Fitting a minibinder to a SnoaL-like protein

A phenylalanine sat in the middle of our site, presenting its ring from the face of a beta sheet, with small hydrophobic residues and a few charged ones around it. The target was a SnoaL-like domain-containing protein from Pseudomonadota, and the binder was a 70-residue minibinder that laid two helices across that sheet. Every structure and binding outcome here came from computation, and nothing was measured.

Target sequence: MSTKIGRVSRREILGGIGAGLAAGACAAQSATGCGGLTREEFQRYLDLFNANDPRFLEYYHDDVVLELGATTIRTPQGIRDFYAEVKAHIHEKVELAHFVADATGIAAELPTEFRVYRDWENGFFQRPLKAGEVMRTISFVLYRVEDRRFRHIRSARYRLVHDWRMES

Starting binder: SIERDRRRLARLRRLLARVQAAMRDPGVSPAEREVLQAIAAMLIRMIRGVKRRLRAEIRAEARRRLSRDQ

Modelled complex:
């Protein structure tokens, strides 16, 4: 329902001063910010995700779809449940190498390190993983943005920098 | 400005080149290739827009210089 936490509208704040002239401010901002996220806002999402801070979930549209290869995950709850299992075994660190954005979305190049800290026998990666194993990849990810939230996320793994190997 | 748009154009071209190289990798699945194609299309549109703006900025600067020299 609400895509933002219960904030008073700008119209209500400004109504007492004759600020009806500001009524179209958000609609006029599509060239500067309403249609997309800045690099800094996207980096904050990645920082929250990397820290396993549940506030990263606030970046998802209620109807979000996340495509990870053959796996499709729907809704913020589905994403939360999926990553709760992953992050219970793996520290994932997503870096931002390239970022471009327009009114429709974001394309990003995301070097990623997966570091196992707890053994994981039959998880998402479909092989046994031992604490101390690390894999590093680079992916290109396309984010469709709607109402400043991710509506559809599609990933393409570009490079396996190195497969799972023991690094401590 | 002209310099800002030149930097943006260079960044977009570098990313497009990386995406296009990724599309040529035989290890990329058909579904992954579709994602890369969509990203490339987005980058091409953005490059076209920056090029149009840059040309207009260059023409405007040239006119300003001509006026100063008169």
């Amino acid at each position: 329902m609400s895509t933002k936490i219960g904030r008073v509208s700008r119209r209500e704040i400004l109504g007492g001063i004759g600020a009806g002239l500001a009524a179209g401010a958000c609609a006029a901002q599509s060239a500067t910010g309403c249609g997309g996220l800045t690099r800094e806002e996207f980096q904050r999402y990645l920082d929250l995700f990397n820290a396993n801070d549940p506030r990263f979930l606030e970046y998802y549209h209620d109807d979000v779809v996340l495509e990870l290869g053959a796996t499709t995950i729907r809704t913020p709850q589905g994403i939360r449940d999926f990553y709760a299992e992953v992050k219970a075994h793996i520290h994932e660190k997503v870096e931002l190498a390239h970022f471009v954005a327009d009114a429709t979305g974001i394309a990003a190049e995301l070097p990623t390190e997966f570091r196992v800290y707890r053994d994981w026998e039959n998880g998402f990666f479909q092989r046994p993983l031992k604490a101390g194993e690390v894999m590093r990849t680079i992916s290109f990810v396309l984010y469709r943005v709607e109402d400043r939230r991710f509506r559809h996320i599609r990933s393409a793994r570009y490079r396996l920098v190195h497969d799972w190997r023991m690094e401590s | 400005s002209i310099e800002r748009d030149r930097r943006r154009l260079a960044r977009l071209r570098r990313l497009l080149a990386r995406v296009q190289a990724a599309m040529r990798d035989p290890g990329v699945s058909p579904a992954e290739r579709e994602v890369l194609q969509a990203i490339a299309a987005m980058l091409i549109r953005m490059i076209r827009g920056v090029k149009r703006r840059l040309r207009a900025e260059i023409r405007a600067e040239a006119r300003r210089r001509l006026s100063r020299d008169q």

That phenylalanine was the target's F140. At the start, the binder's V19 and A22, on the first helix, and L36 and I39, on the second, gathered around it. Each new design added mutations to the best binder so far, the parent, and was compared with it.

1. We begin with R18F and A38Y, which together were predicted to bind worse. On the first helix, R18 had formed a salt bridge with the target's E109, whereas the uncharged F18 only grazed E109 and F140. On the second, Y38 hydrogen-bonded to the target's T104 and packed against L142, but the binder's I39 lost its own contact there. The tyrosine may have displaced useful packing.

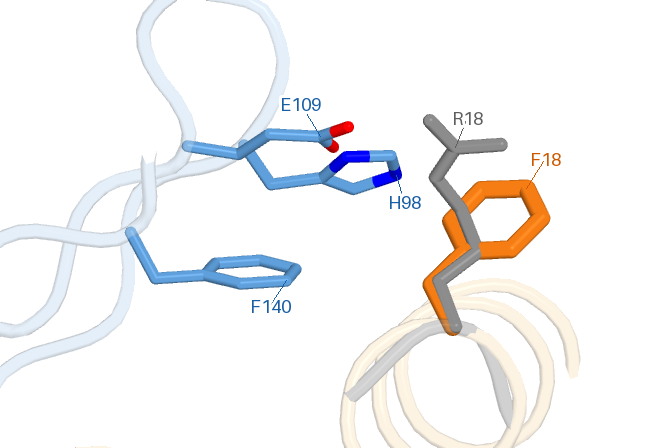
R18F near the target's H98, E109 and F140, with the old binder overlaid on the new pose; in the close-ups, old side chains are gray, new ones orange and target residues blue. In every panel, a dashed line is a polar contact in that particular model; some don't hold up in repeat predictions, and the text doesn't count them.

2. L15N with V35L gave a large predicted loss. L15, on the first helix, had covered the target's H98 and V100; asparagine hydrogen-bonded to H98 but left V100. L35, on the second, kept valine's contacts with the target's R154, S155 and A156 and added L142. Lost hydrophobic cover at 15 was a plausible cause, though the bulkier L35 could have contributed.

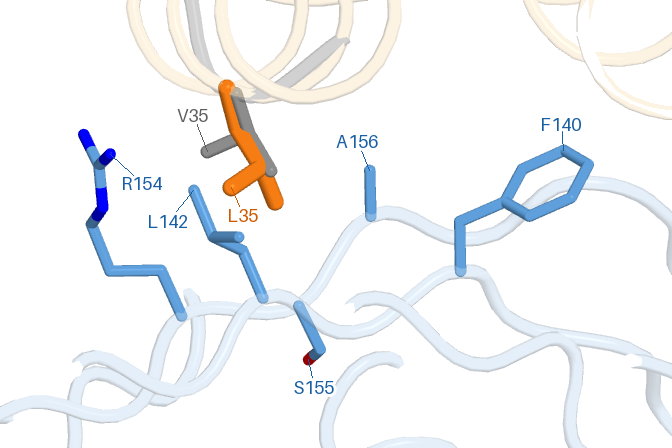
V35L with the target's F140, L142, R154, S155 and A156, the old binder overlaid on the new pose.

3. The pair L36V and I39T was expected to hurt. Both second-helix residues had rested on the target's F140, and neither replacement reached it. V36 just brushed the target's A156, as T39 did A107 and L142. Shorter side chains probably left this hydrophobic patch underfilled, despite new contacts elsewhere.

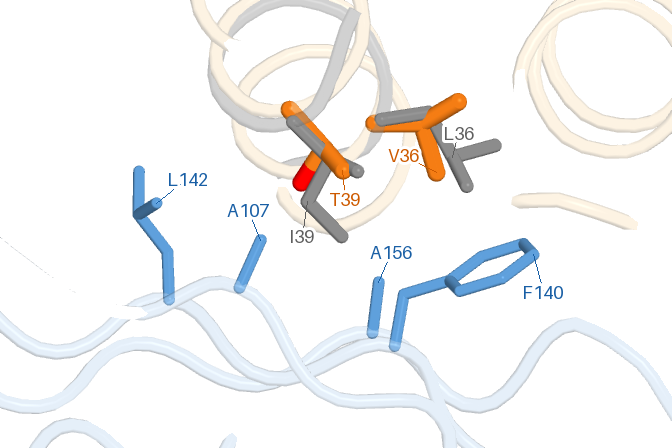
L36V and I39T with the target's A107, F140, L142 and A156, the old binder overlaid on the new pose.

4. With R8Y and E32D, the design was predicted to bind better, and it became the parent. R8, early in the first helix, had made no lasting contact, while Y8 hydrogen-bonded to the backbone of the target's A101. On the second helix, D32 still lay against the target's A156 but lacked glutamate's hydrogen bond to the R157 backbone. The tyrosine offered a possible explanation, but neither mutation was tested alone.

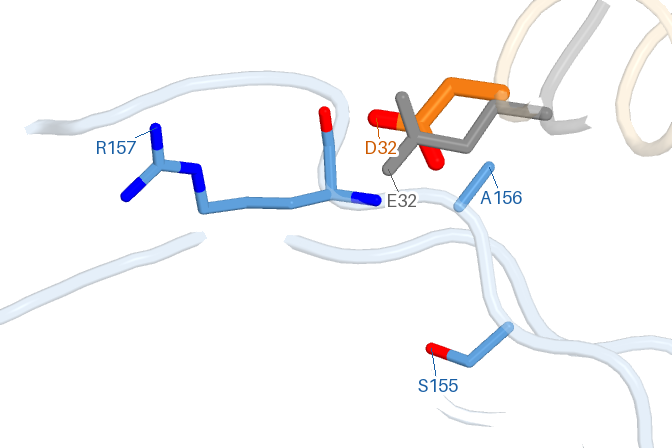
E32D beside the target's S155, A156 and R157.

5. Next came Y8D and L15E, a predicted loss. D8 gave up the backbone bond to the target's A101. L15 had packed against the target's H98, V100 and F140; glutamate kept only H98, with a hydrogen bond, and brought its negative charge close to E109. Repulsion, poorer packing and the missing tyrosine could all have counted.

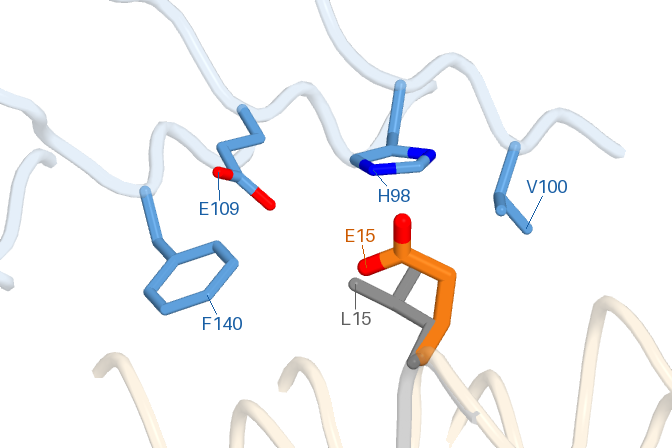
L15E among the target's H98, V100, E109 and F140, the old binder overlaid on the new pose.

6. R18L and R53H left predicted binding about the same, and the parent stayed. L18 exchanged the salt bridge to the target's E109 for packing on H98 and F140. Far along the second helix, where R53 had been free, H53 met the target's A31. So the salt bridge appeared replaceable in this parent, perhaps because new packing compensated.

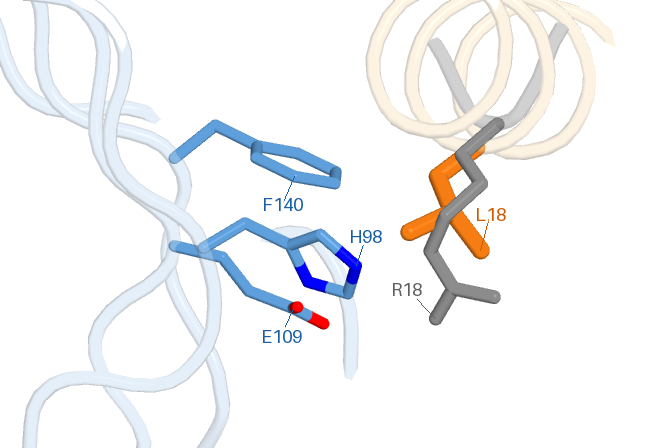
R18L with the target's H98, E109 and F140.

7. A design carrying D5H and I39V was predicted to bind worse. Position 5, near the binder's N-terminus, had no stable contact before or after. I39 had spanned the target's F140 and L142, while valine touched A107 and F140 and left L142. This suggested that even one carbon less mattered at 39, although an indirect effect of H5 remained possible.

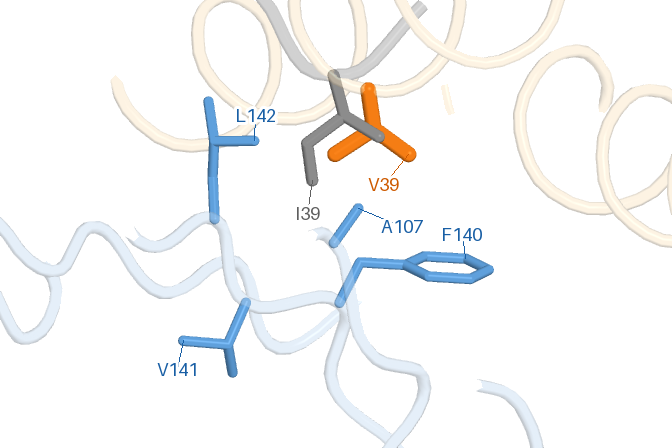
I39V facing the target's A107, F140, V141 and L142.

8. L36F and M46L, both on the second helix, were expected to help, and this design became the parent. F36 kept leucine's contacts with the target's F140 and A156 and extended to Y158, plausibly because a broad ring suited those aromatic neighbours. L46 stayed on the target's V100 but lost methionine's contact with D102. The binder's R18 also packed against and hydrogen-bonded to Y158, and D32 bonded to the R157 backbone. The two mutations shared the credit.

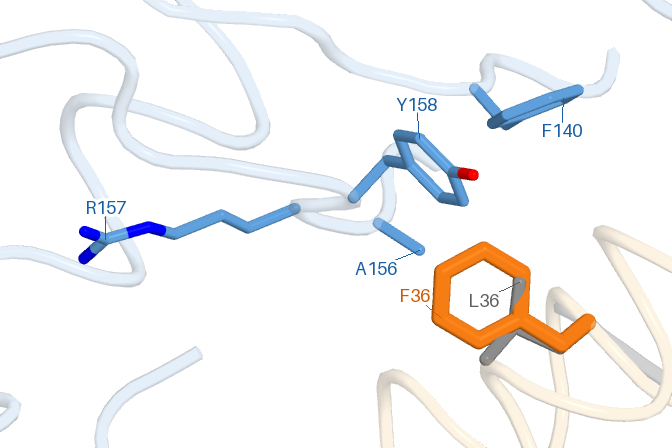
L36F with the target's F140, A156, R157 and Y158, the old binder overlaid on the new pose.

9. For E34Y with F36N, the predicted loss was large. Y34, on the second helix, packed against the target's R154, which glutamate had only skimmed. But the small, polar N36 scarcely reached the target's F140 and A156 and left Y158, and the binder's R18 lost its hydrogen bond to that tyrosine. Breaking up the aromatic cluster probably outweighed the added contact.

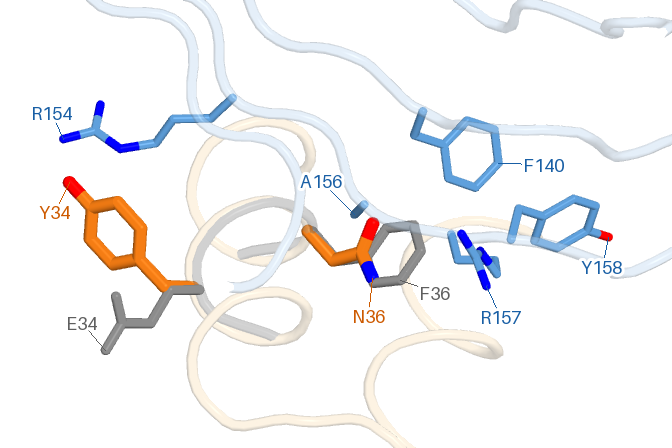
E34Y and F36N with the target's F140, R154, A156, R157 and Y158.

10. Two first-helix mutations, R18N and A22I, were expected to hurt badly. Arginine had reached both E109 and Y158 on the target, and the short asparagine held on to neither. I22 added the target's F140 to alanine's contact with Y158, while the binder's D32 lost its backbone bond. Either the missing reach at 18 or crowding at 22 could have explained it.

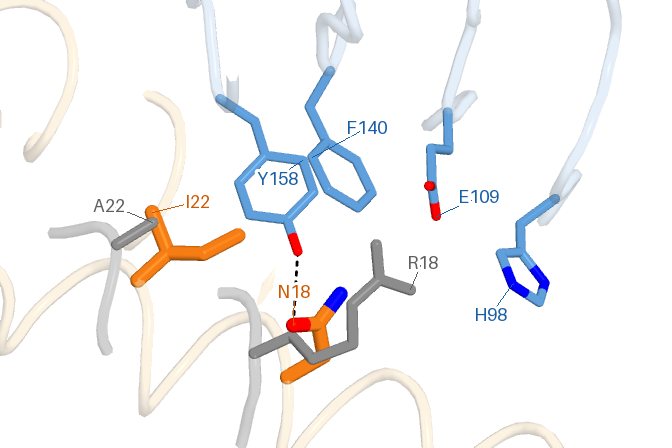
R18N and A22I near the target's H98, E109, F140 and Y158.

11. D25S plus L43N was predicted to bind worse. Position 25, in the binder's loop, stayed clear of the target. On the second helix, L43 had packed against the target's V100, which asparagine hardly touched. The binder's L12 and L15 picked up V100, but R18 lost Y158 and D32 lost R157. A polar amide was probably a poor partner for that valine.

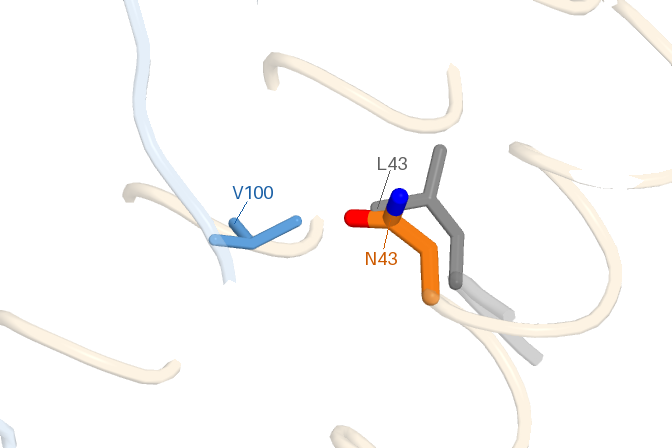
L43N beside the target's V100.

12. Combining I39Q and L46Y produced a large predicted loss. Q39 kept the target's A107 and F140 and hydrogen-bonded to the V141 backbone, but dropped L142. Y46 sat on the target's V100, as leucine had, and the binder's D32 lost its backbone bond. The likely cost was burying an amide in a hydrophobic patch, though tyrosine's bulk may have added to it.

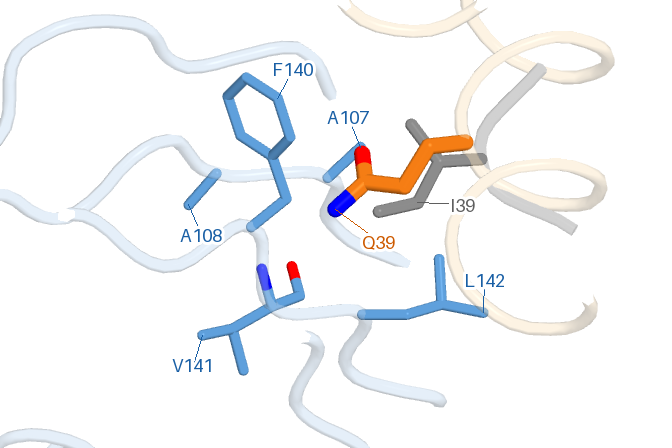
I39Q with the target's A107, A108, F140, V141 and L142.

13. With A22L and A38W, the binder was predicted to bind far worse. L22 contacted the target's F140 in place of Y158, and W38 pressed on L142, which alanine had only approached. Meanwhile, the binder's R18 and F36 both stopped packing on Y158. Enlarging these alanines, one on each helix, may have disturbed the close fit to the sheet.

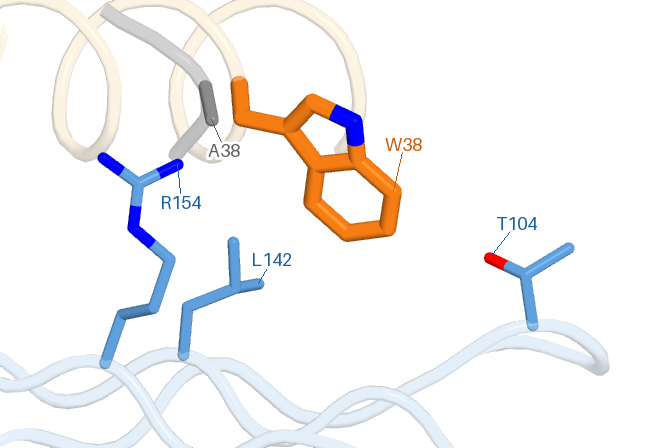
A38W near the target's T104, L142 and R154.

14. D25R and L46K made no clear predicted difference, so the parent was kept. From the loop, R25 hydrogen-bonded to the backbone of the target's Y158, where aspartate had made no contact, although the binder's F36 lost its packing on that residue. K46 retained the target's V100 and bonded to the A101 backbone. Lysine's hydrocarbon stem could apparently stand in for leucine, unless R25 masked a cost.

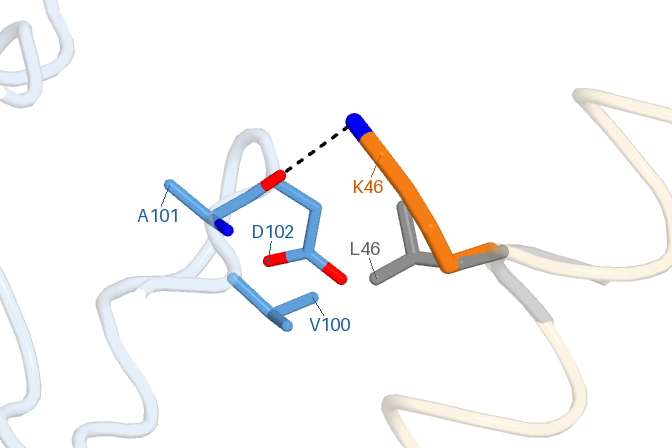
L46K with the target's V100, A101 and D102.

15. R18K together with M42D was expected to hurt greatly. K18 preserved the salt bridge to the target's E109 and packed on F140 and Y158, but lost the hydrogen bond to the latter. On the second helix, M42 had lain across the target's D102, G105 and I106; aspartate merely grazed L142. The pose shifted, and the binder's L46 left V100. A short acid replacing methionine near the target's acidic D102 seemed the likelier culprit.

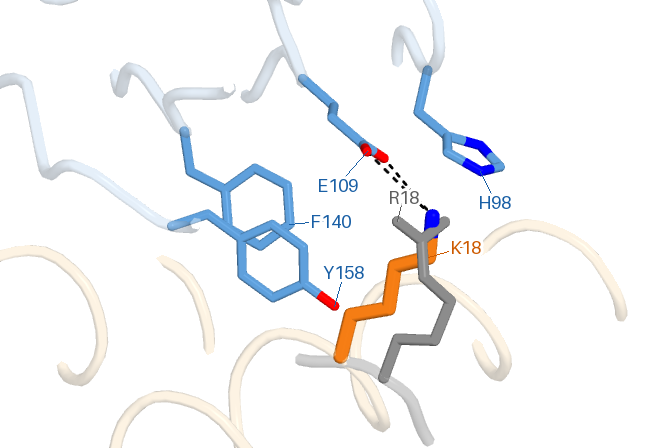
R18K with the target's H98, E109, F140 and Y158.

16. L15K and I39T came out as a large predicted loss. K15 touched the target's H98 and F140, as leucine had, but put a charge beside the hydrophobic patch. T39 kept the target's A107 and lost F140 and L142, and the binder's D32 lost its backbone bond. Threonine again seemed too small and polar, and lysine's share could not be separated.

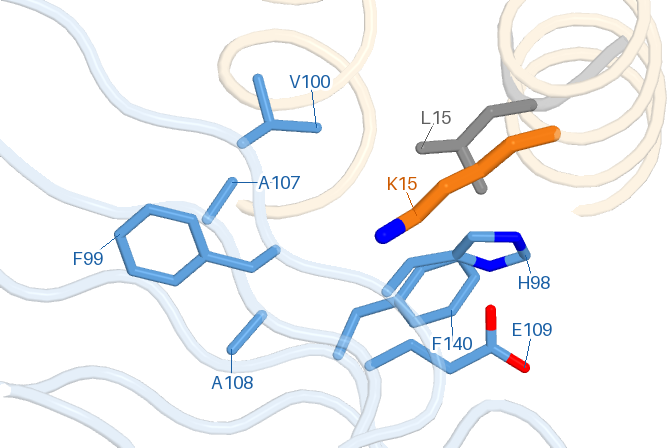
L15K with the target's H98, F99, V100, A107, A108, E109 and F140.

17. The design with L15S and R45K was predicted to bind worse. Serine left the target's F140 and made only slight contact with H98. On the second helix, R45 had formed a salt bridge with the target's D102, which lysine did not maintain despite its like charge. Both lost packing and lost charge pairing could have contributed.

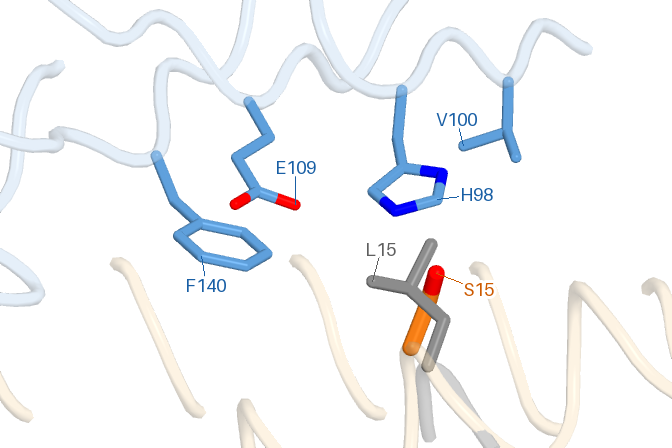
L15S near the target's H98, V100, E109 and F140.

The best overall was design 8, carrying R8Y, E32D, L36F and M46L. It was predicted to bind far better than the starting binder, with a confidently modelled interface. Y8 was not among its steady contacts, so the contacts left the earlier gain partly unexplained.

Final binder: SIERDRRYLARLRRLLARVQAAMRDPGVSPADREVFQAIAAMLIRLIRGVKRRLRAEIRAEARRRLSRDQ

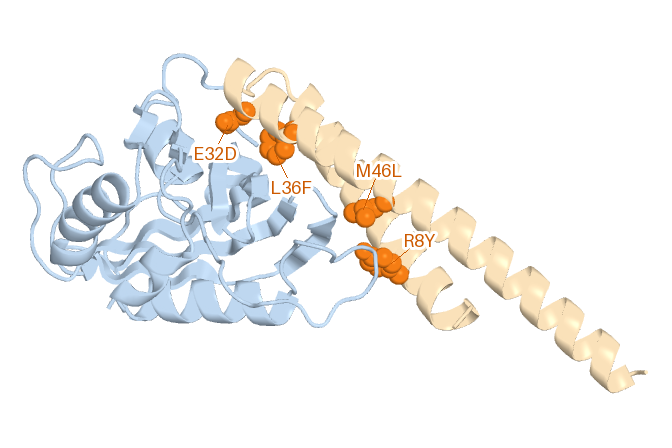
The whole final complex, with the target pale blue, the binder pale orange and the side chains that differ from the start shown as orange spheres.

So what did this target want? The predictions favored hydrophobic cover around its F140: on the binder, leucine at 15, the unchanged valine at 19, phenylalanine at 36 reaching toward the target's Y158, and isoleucine at 39 spanning A107, F140 and L142. Further along, they favored the binder's M42 against the target's D102, G105 and I106, and L43 against V100. Binder position 46 looked more tolerant, accepting methionine, leucine or lysine.

Around that core, the favored binder paired R18 with the target's E109 and Y158, R45 with D102, and D32 with the R157 backbone, although leucine at 18 was tolerated in one design. Because mutations came in pairs, these preferences remained inferences. The predictions argued against polar or charged residues at binder positions 15, 36, 39, 42 and 43, against shortening 39, and against bulk in place of the alanines at 22 and 38, even where a new hydrogen bond or contact appeared.